Student: What surface does this nanobody cover?

Tutor: It covers several strands of the DUF306 domain-containing protein from Sulfurovum, along with nearby loops and a hydrophobic helix near the C terminus. None of these binders has been made or assayed; structures and binding effects alike are predictions.

Student: The target sequence is: MISKKLLFISLTSTLLFGSAGSVSLSSLDGSWILRTMDGHKVSSARAILDFNSKHKKIDGYDGCNRIEGKLNLHTNDMYSSKLKTYRYECLNSTKRFVSARLHQAIGEGFTIQKGKMKDEEGIVLKSKNHTLFFKKLGKSSITDFLK

The starting binder is: EVQLVESGGGLVQPGGSLRLSCAASGRILGIDAMAWYRQAPGKGRELVAGISSGGSTNYADSVKGRFTISRDNAKNTLYLQMNSLRPEDTAVYYCAASVYTPSPDDPDEVELTEYWGQGTLVTVSS

Co-folded model of the target and the binder:
Amino acid sequence: MISKKLLFISLTSTLLFGSAGSVSLSSLDGSWILRTMDGHKVSSARAILDFNSKHKKIDGYDGCNRIEGKLNLHTNDMYSSKLKTYRYECLNSTKRFVSARLHQAIGEGFTIQKGKMKDEEGIVLKSKNHTLFFKKLGKSSITDFLK
Amino acid sequence: EVQLVESGGGLVQPGGSLRLSCAASGRILGIDAMAWYRQAPGKGRELVAGISSGGSTNYADSVKGRFTISRDNAKNTLYLQMNSLRPEDTAVYYCAASVYTPSPDDPDEVELTEYWGQGTLVTVSS
Repeated sequence: MISKKLLFISLTSTLLFGSAGSVSLSSLDGSWILRTMDGHKVSSARAILDFNSKHKKIDGYDGCNRIEGKLNLHTNDMYSSKLKTYRYECLNSTKRFVSARLHQAIGEGFTIQKGKMKDEEGIVLKSKNHTLFFKKLGKSSITDFLK
Repeated sequence: EVQLVESGGGLVQPGGSLRLSCAASGRILGIDAMAWYRQAPGKGRELVAGISSGGSTNYADSVKGRFTISRDNAKNTLYLQMNSLRPEDTAVYYCAASVYTPSPDDPDEVELTEYWGQGTLVTVSS
């Protein structure tokens, strides 16, 4: 008989990172969608970060608001930003939860590493209080000019 | 629902300048890329200039050094500064954007959709 031990199988497999250290800022260029936050699946927030290494900017959508900020570089490959918001409606508790914690993580300082969750390659954004996993978003045909 | 609206087209003499704008409105979660295309009478639509979310730009050879693409992310607005205009720049100029919007079929997903503006006419003539 299969025991309740099957509950332990699903809990730890997502913690394995393929990280060998920090990634360069330029390798982050583009758009990333939030999948998990502090071990919780938060994909329904549809939060997106967009990095621009040339102009040292971060922008996106925090689940509630459009956001943007200047990326500040610190020692030990840490980054931070005081995000500015452009209000949208914020209609549910998951979106409010994600918005608040994303702003805290970005503001308090973070590092970024390569990571994997299930079948998804991505990045792990890690701050003092938070761990977030993002998946890279795809591109459209109008980006063919970027070969 | 996302909409792109171009403005700034018009009649200008050779050697003159125009600045095109393209305002994107609606529920935009992010922008993957934006570009200007143009279509001259009797010709196909061609890329003029594009800009990606990462800030990379590209220009058609025929406009390099004369045209400058830029984007204001806070306003979701794309610009094209056109200098040293020539009669062969006469065309309808279209704004295009690849935009992340909420997926209607999956509450956990976004979709990437191409949007096009209606076009703005630029005429370069004496």

What does mutating the binder with Ile28→Val + Ser53→Thr do?

Tutor: Predicted binding is much weaker. In CDR1, Val28 gives up faint contacts with target Arg66 and Tyr88, while Thr53 in CDR2 settles against target Asp50. Binder Asn76 also loses its hydrogen bond to target Arg66. These modest shifts don't readily explain so large a drop.

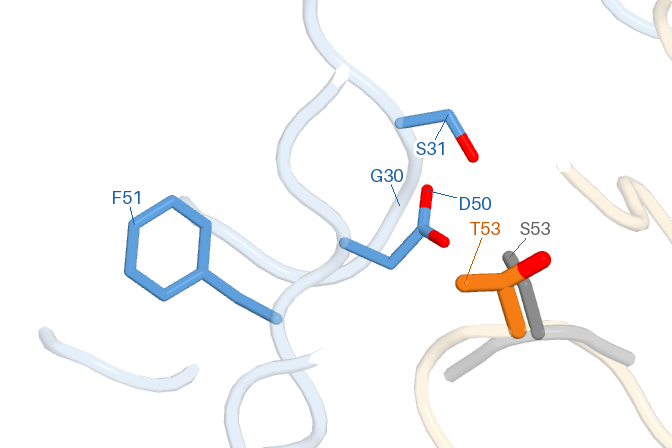
Ser53→Thr near target Ser31 and Asp50, with the old side chain gray, the new one orange and target residues blue. The close-ups each come from a single predicted structure, whose polar contacts are dashed; some don't hold up in repeat predictions, and the text doesn't count them.

Student: What about Ser56→Asp, again on the starting design?

Tutor: It is predicted to strengthen binding, and this variant becomes the current lead. The CDR2 serine grazes target Phe145 and Leu146; aspartate brushes target Asn52, Lys54, His55 and Leu146. Its negative charge may suit that polar, lysine-bearing patch.

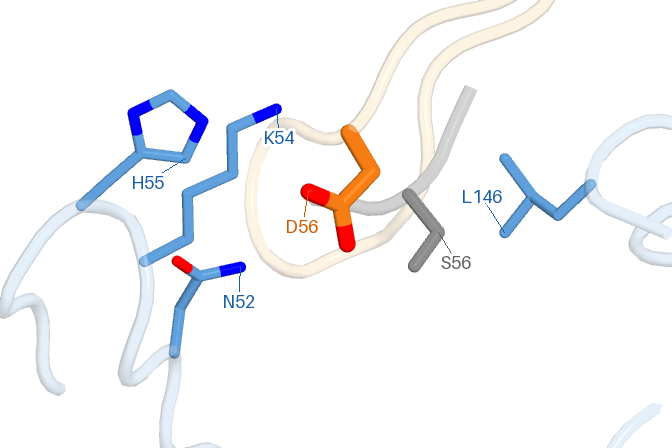
Ser56→Asp with target Asn52, Lys54, His55 and Leu146.

Student: And adding Ser53→Asn + Gly54→Glu?

Tutor: Predicted binding weakens, so neither is kept. Binder position 53 switches its hydrogen bond from target Asp50 to Ser31. Glu54 retains a backbone bond to target Asn52, meets target Asp29 and Gly30, and, like binder Asp32, forms a salt bridge with target Lys139. Losing glycine's flexibility or the Asn76 bond to target Arg66 may outweigh these gains.

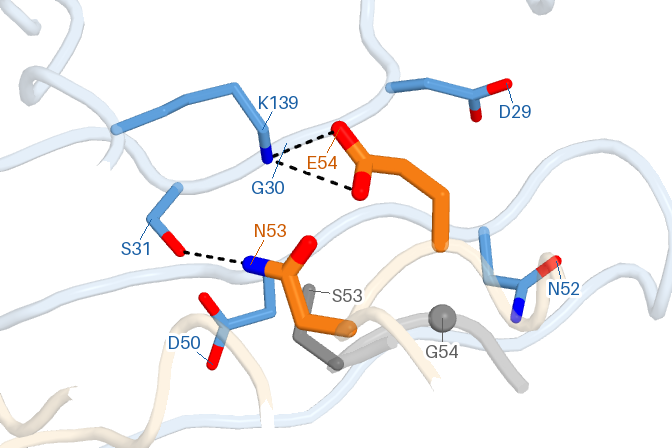
Ser53→Asn + Gly54→Glu with target Ser31, Asp50, Asn52 and Lys139.

Student: How does Leu29→Ile + Gly30→Phe + Ser98→Leu fare?

Tutor: Predicted binding is stronger, making this the current lead. Ile29 lies against target Arg46 and Tyr61, as leucine does. Where glycine has no lasting contact, Phe30 spreads across target Ile48, Asp50, Asp59, Gly60 and Arg66. In CDR3, Leu98 trades a hydrogen bond to target Ser140 for contact with target Phe145, keeping Ile142. Burying more surface probably helps, though no mutation is isolated.

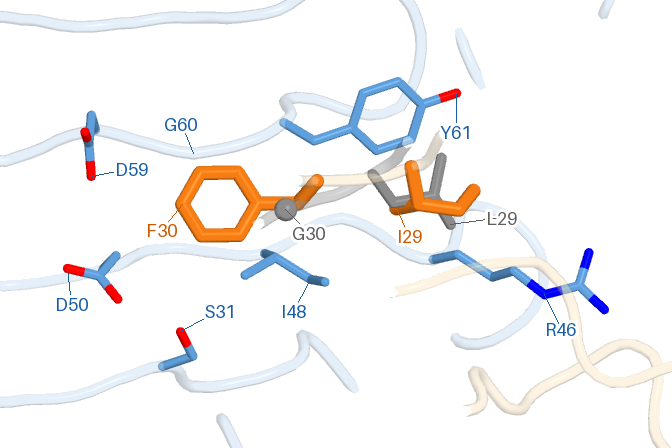
Leu29→Ile + Gly30→Phe with target Arg46, Ile48, Asp59 and Tyr61.

Student: What about Gly55→Thr + Asn58→Phe + Tyr100→Val?

Tutor: They are predicted to weaken binding greatly. Thr55 skims target Lys57 instead of His55, Phe58 presses closer to target Leu146, and Val100 keeps tyrosine's target partners, Ile48 and Leu137. Binder Leu98 loses target Ile142. Valine may fill the tyrosine's space poorly, but either CDR2 mutation could also be responsible.

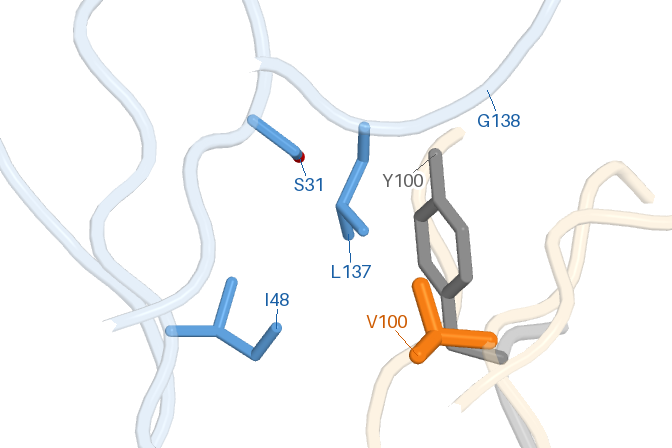
Tyr100→Val with target Ser31, Ile48, Leu137 and Gly138.

Student: And Ala33→Val + Ile51→Thr + Gly54→Ser?

Tutor: Predicted binding is about the same, so the current lead stays. Val33, like alanine, contacts target Ile142 and Phe145, and Thr51 only just reaches that isoleucine. Ser54 turns a glancing contact with target Asn52 into a hydrogen bond, but binder Ala35 loses target Phe145. Gains and losses may cancel.

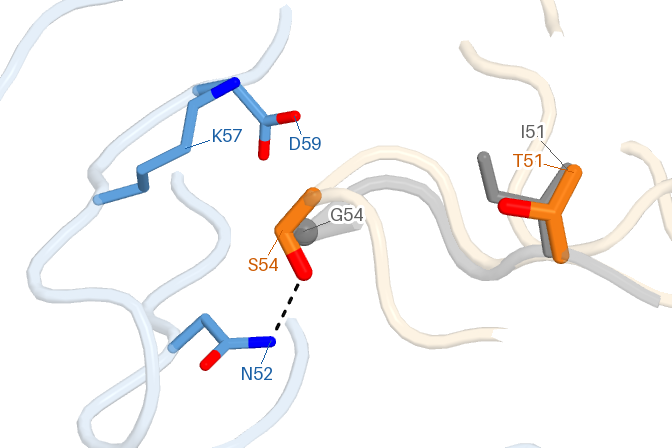
Ile51→Thr + Gly54→Ser with target Asn52, Lys57 and Asp59.

Student: What does Ile29→Leu + Phe30→Gly + Asp32→Ser do?

Tutor: Predicted binding is far weaker. Leu29 keeps the same partners, and Ser32 removes a negative charge beside target Asp50, but binder Gly30 forfeits all the ring's packing. That loss is the likeliest cause, and regaining the Asn76 bond to target Arg66 does not compensate.

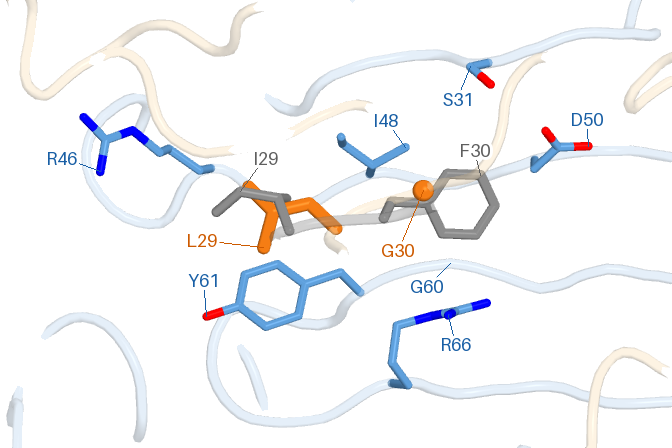
Ile29→Leu + Phe30→Gly with target Arg46, Ile48, Tyr61 and Arg66.

Student: How about Asp32→Gly + Gly50→Asp + Gly54→Asn?

Tutor: This variant is predicted to weaken binding sharply. Gly32 sheds the charge but holds no stable contact, while Asn54 engages target Asn52. The binder's new Asp50 sits against target Ile142, and binder Ala33, Ala35 and Tyr37 lose contacts with target Phe145. A carboxylate there plausibly disturbs the fit of the hydrophobic helix.

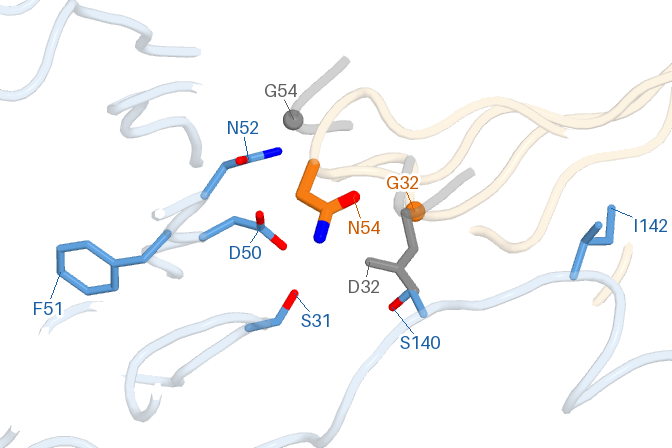
Asp32→Gly + Gly54→Asn with target Asp50, Asn52 and Ile142.

Student: And Asp32→Ala + Glu114→Gln?

Tutor: The pair is predicted to strengthen binding and joins the current lead. Ala32 replaces a likely repulsion from target Asp50 with packing against target Ile142. Gln114 in CDR3 stays on target Phe145, now uncharged. Binder Ala33 gains target Leu146, and the Gly55 backbone bonds to target His55. Removing charge while supplying packing may help at either position.

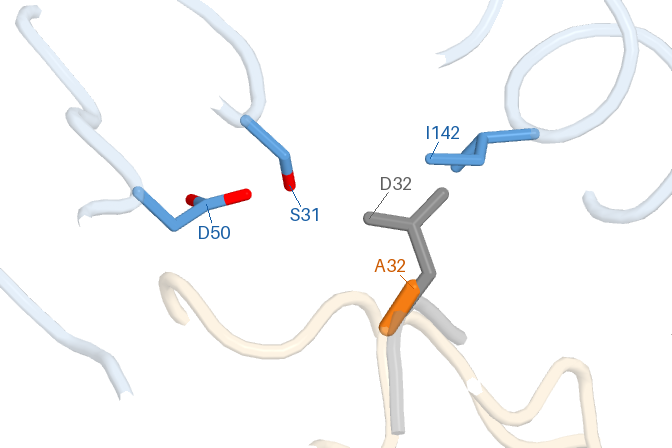
Asp32→Ala with target Ser31, Asp50 and Ile142.

Student: What about Met34→Ile + Gln114→Met?

Tutor: Predicted binding hardly moves, and neither is kept. Either residue at binder position 34 only skims target Phe145 and Leu146. Met114 rests on that phenylalanine as glutamine does, so its greater hydrophobicity finds no new partner.

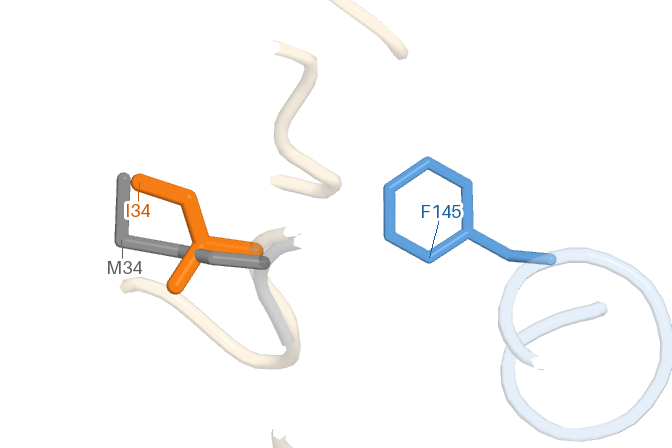
Met34→Ile with target Phe145.

Student: How does Pro102→Asp + Pro107→Glu fare?

Tutor: It leaves predicted binding essentially level, so the CDR3 prolines stay. Asp102 adds a salt bridge to the existing contact with target Arg46, and Glu107 preserves a backbone bond to it. The cost of shedding water may offset the charge pairing.

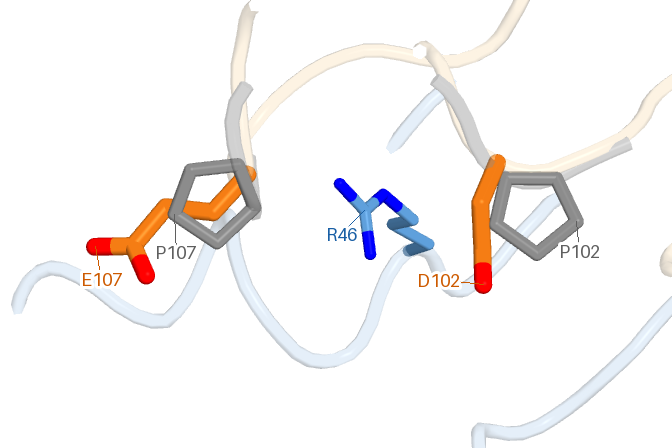
Pro102→Asp + Pro107→Glu with target Arg46.

Student: And Leu98→Ile?

Tutor: Predicted binding is similar, and leucine remains. Isoleucine keeps target Ile142 and Phe145 and adds Ser141, while binder Gly55 loses its backbone bond. Either hydrophobic shape seems to suit the helix.

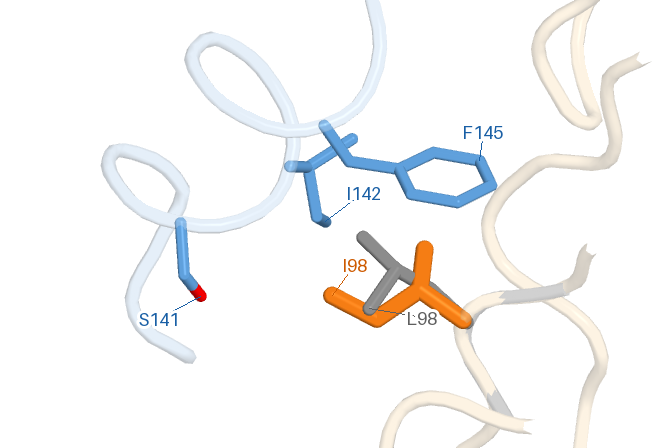
Leu98→Ile with target Ser141, Ile142 and Phe145.

Student: What does Ala33→Ser + Gly55→Ser do?

Tutor: Predicted binding becomes much weaker. Ser33 keeps target Phe145 but loses Leu146, Ser55 loses the backbone bond to target His55, and binder Ala32 leaves target Ile142. A hydroxyl may suit the hydrophobic helix poorly, or CDR2 may need glycine's backbone freedom at 55.

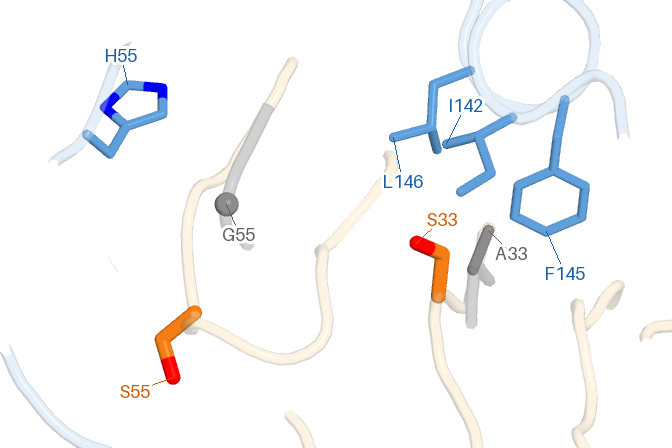
Ala33→Ser + Gly55→Ser with target His55, Ile142, Phe145 and Leu146.

Student: How about Ala96→Asp?

Tutor: There is little change in predicted binding, so alanine stays. Both residues, at the base of CDR3, contact target Phe145, although with aspartate binder Ala33 loses target Leu146 and binder Tyr37 loses its bond to the helix backbone. The contacts don't explain this tolerance.

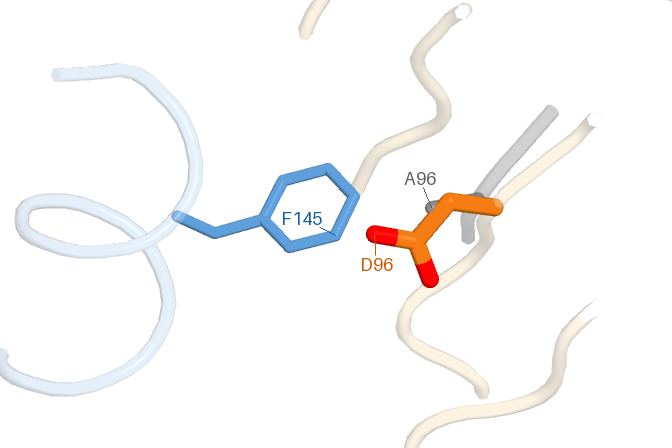
Ala96→Asp with target Phe145.

Student: And Ser52→Asp + Ser53→Tyr + Tyr100→Arg?

Tutor: Together they are predicted to weaken binding substantially. Asp52 remains peripheral. Tyr53 exchanges hydrogen bonds with target Asp50 and Lys57 for contacts with Asp59 and Arg66. Arg100 keeps target Leu137, but both it and binder Phe30 lose target Ile48. Disrupted aromatic packing on these strands is a plausible cause.

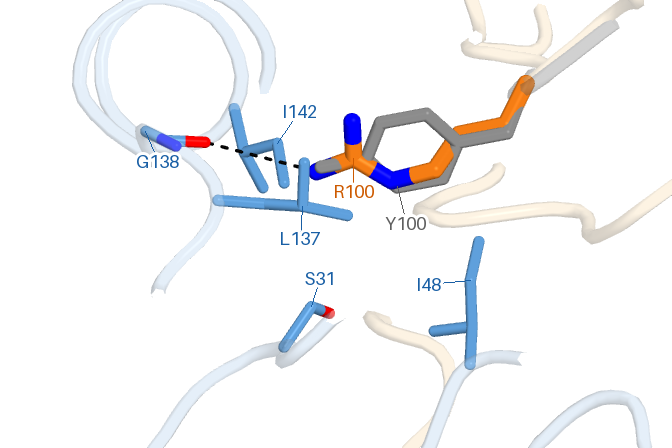
Tyr100→Arg with target Ser31, Ile48 and Leu137.

Student: What about Ile51→Tyr + Asp108→Leu?

Tutor: Predicted binding holds roughly steady, and the current lead stands. Tyr51, like isoleucine, merely brushes target Leu146. In CDR3, Leu108 lies against target Ser43 and Ser44, giving up the salt bridge to Lys41 and hydrogen bonds to Arg35 and Ser44. Those bonds may contribute little, or a new one from binder Gly54 to target Asp59 may compensate.

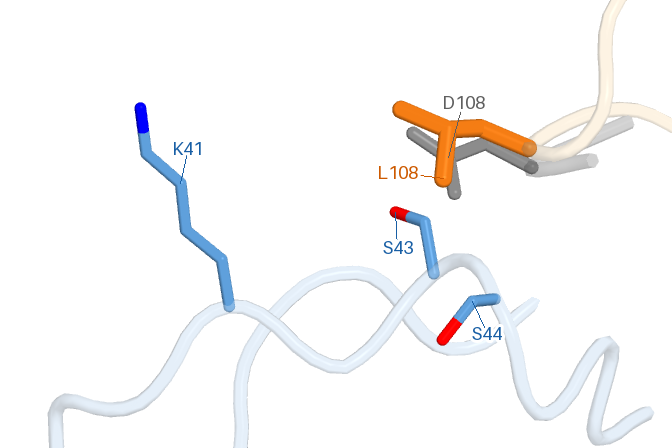
Asp108→Leu with target Lys41, Ser43 and Ser44.

Student: And Asp106→Glu?

Tutor: Predicted binding is practically unchanged, so aspartate stays. Glu106 loses the backbone bond to target Arg46, and binder Asp108 loses its salt bridge and hydrogen bonds, again suggesting a forgiving stretch of CDR3.

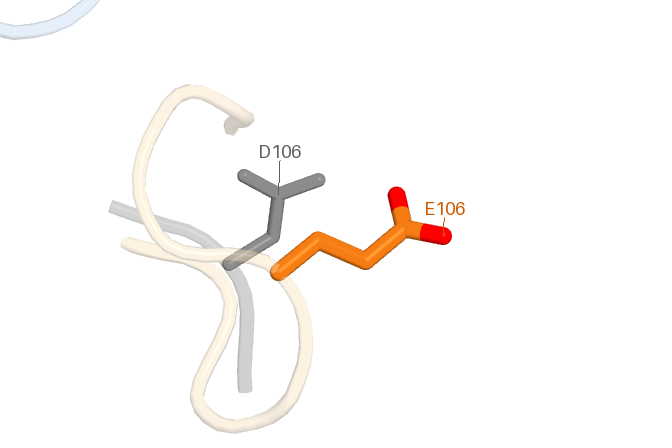
Asp106→Glu, with no target residue close enough to draw.

Student: Which design comes out best overall?

Tutor: The one carrying Leu29→Ile + Gly30→Phe + Asp32→Ala + Ser56→Asp + Ser98→Leu + Glu114→Gln. Its predicted binding is far stronger than the starting design's, and its interface is confidently modelled.

Its sequence is: EVQLVESGGGLVQPGGSLRLSCAASGRIIFIAAMAWYRQAPGKGRELVAGISSGGDTNYADSVKGRFTISRDNAKNTLYLQMNSLRPEDTAVYYCAALVYTPSPDDPDEVELTQYWGQGTLVTVSS

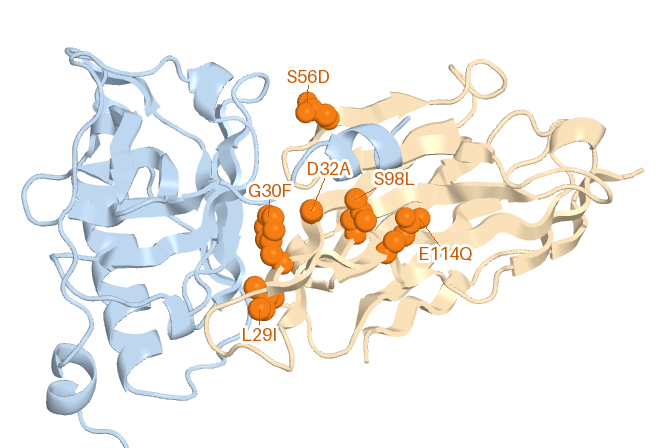
The final complex, with the target pale blue, the binder pale orange and side chains differing from the start as orange spheres.

Student: So what does this target want from a binder?

Tutor: On the strands around target Ile48, the predictions favor aromatic binder residues, Phe30 and Tyr100. Against target Ile142, Phe145 and Leu146, they favor nonpolar ones: alanine at 32, alanine or valine at 33, and leucine or isoleucine at 98, with an uncharged residue at 114. In CDR2 they favor small Ser53 and Gly55, plus Asp56, which ends up hydrogen-bonded to target Asn52 and His55. The CDR3 backbone holds target Arg46, but extra acidic side chains there bring no predicted gain.

The predictions argue against removing either ring, enlarging binder positions 53 or 55, or placing acid at 32 or 50 or a hydroxyl at 33. Most of these preferences are inferred from combined mutations; only Asp56 shows a predicted gain on its own.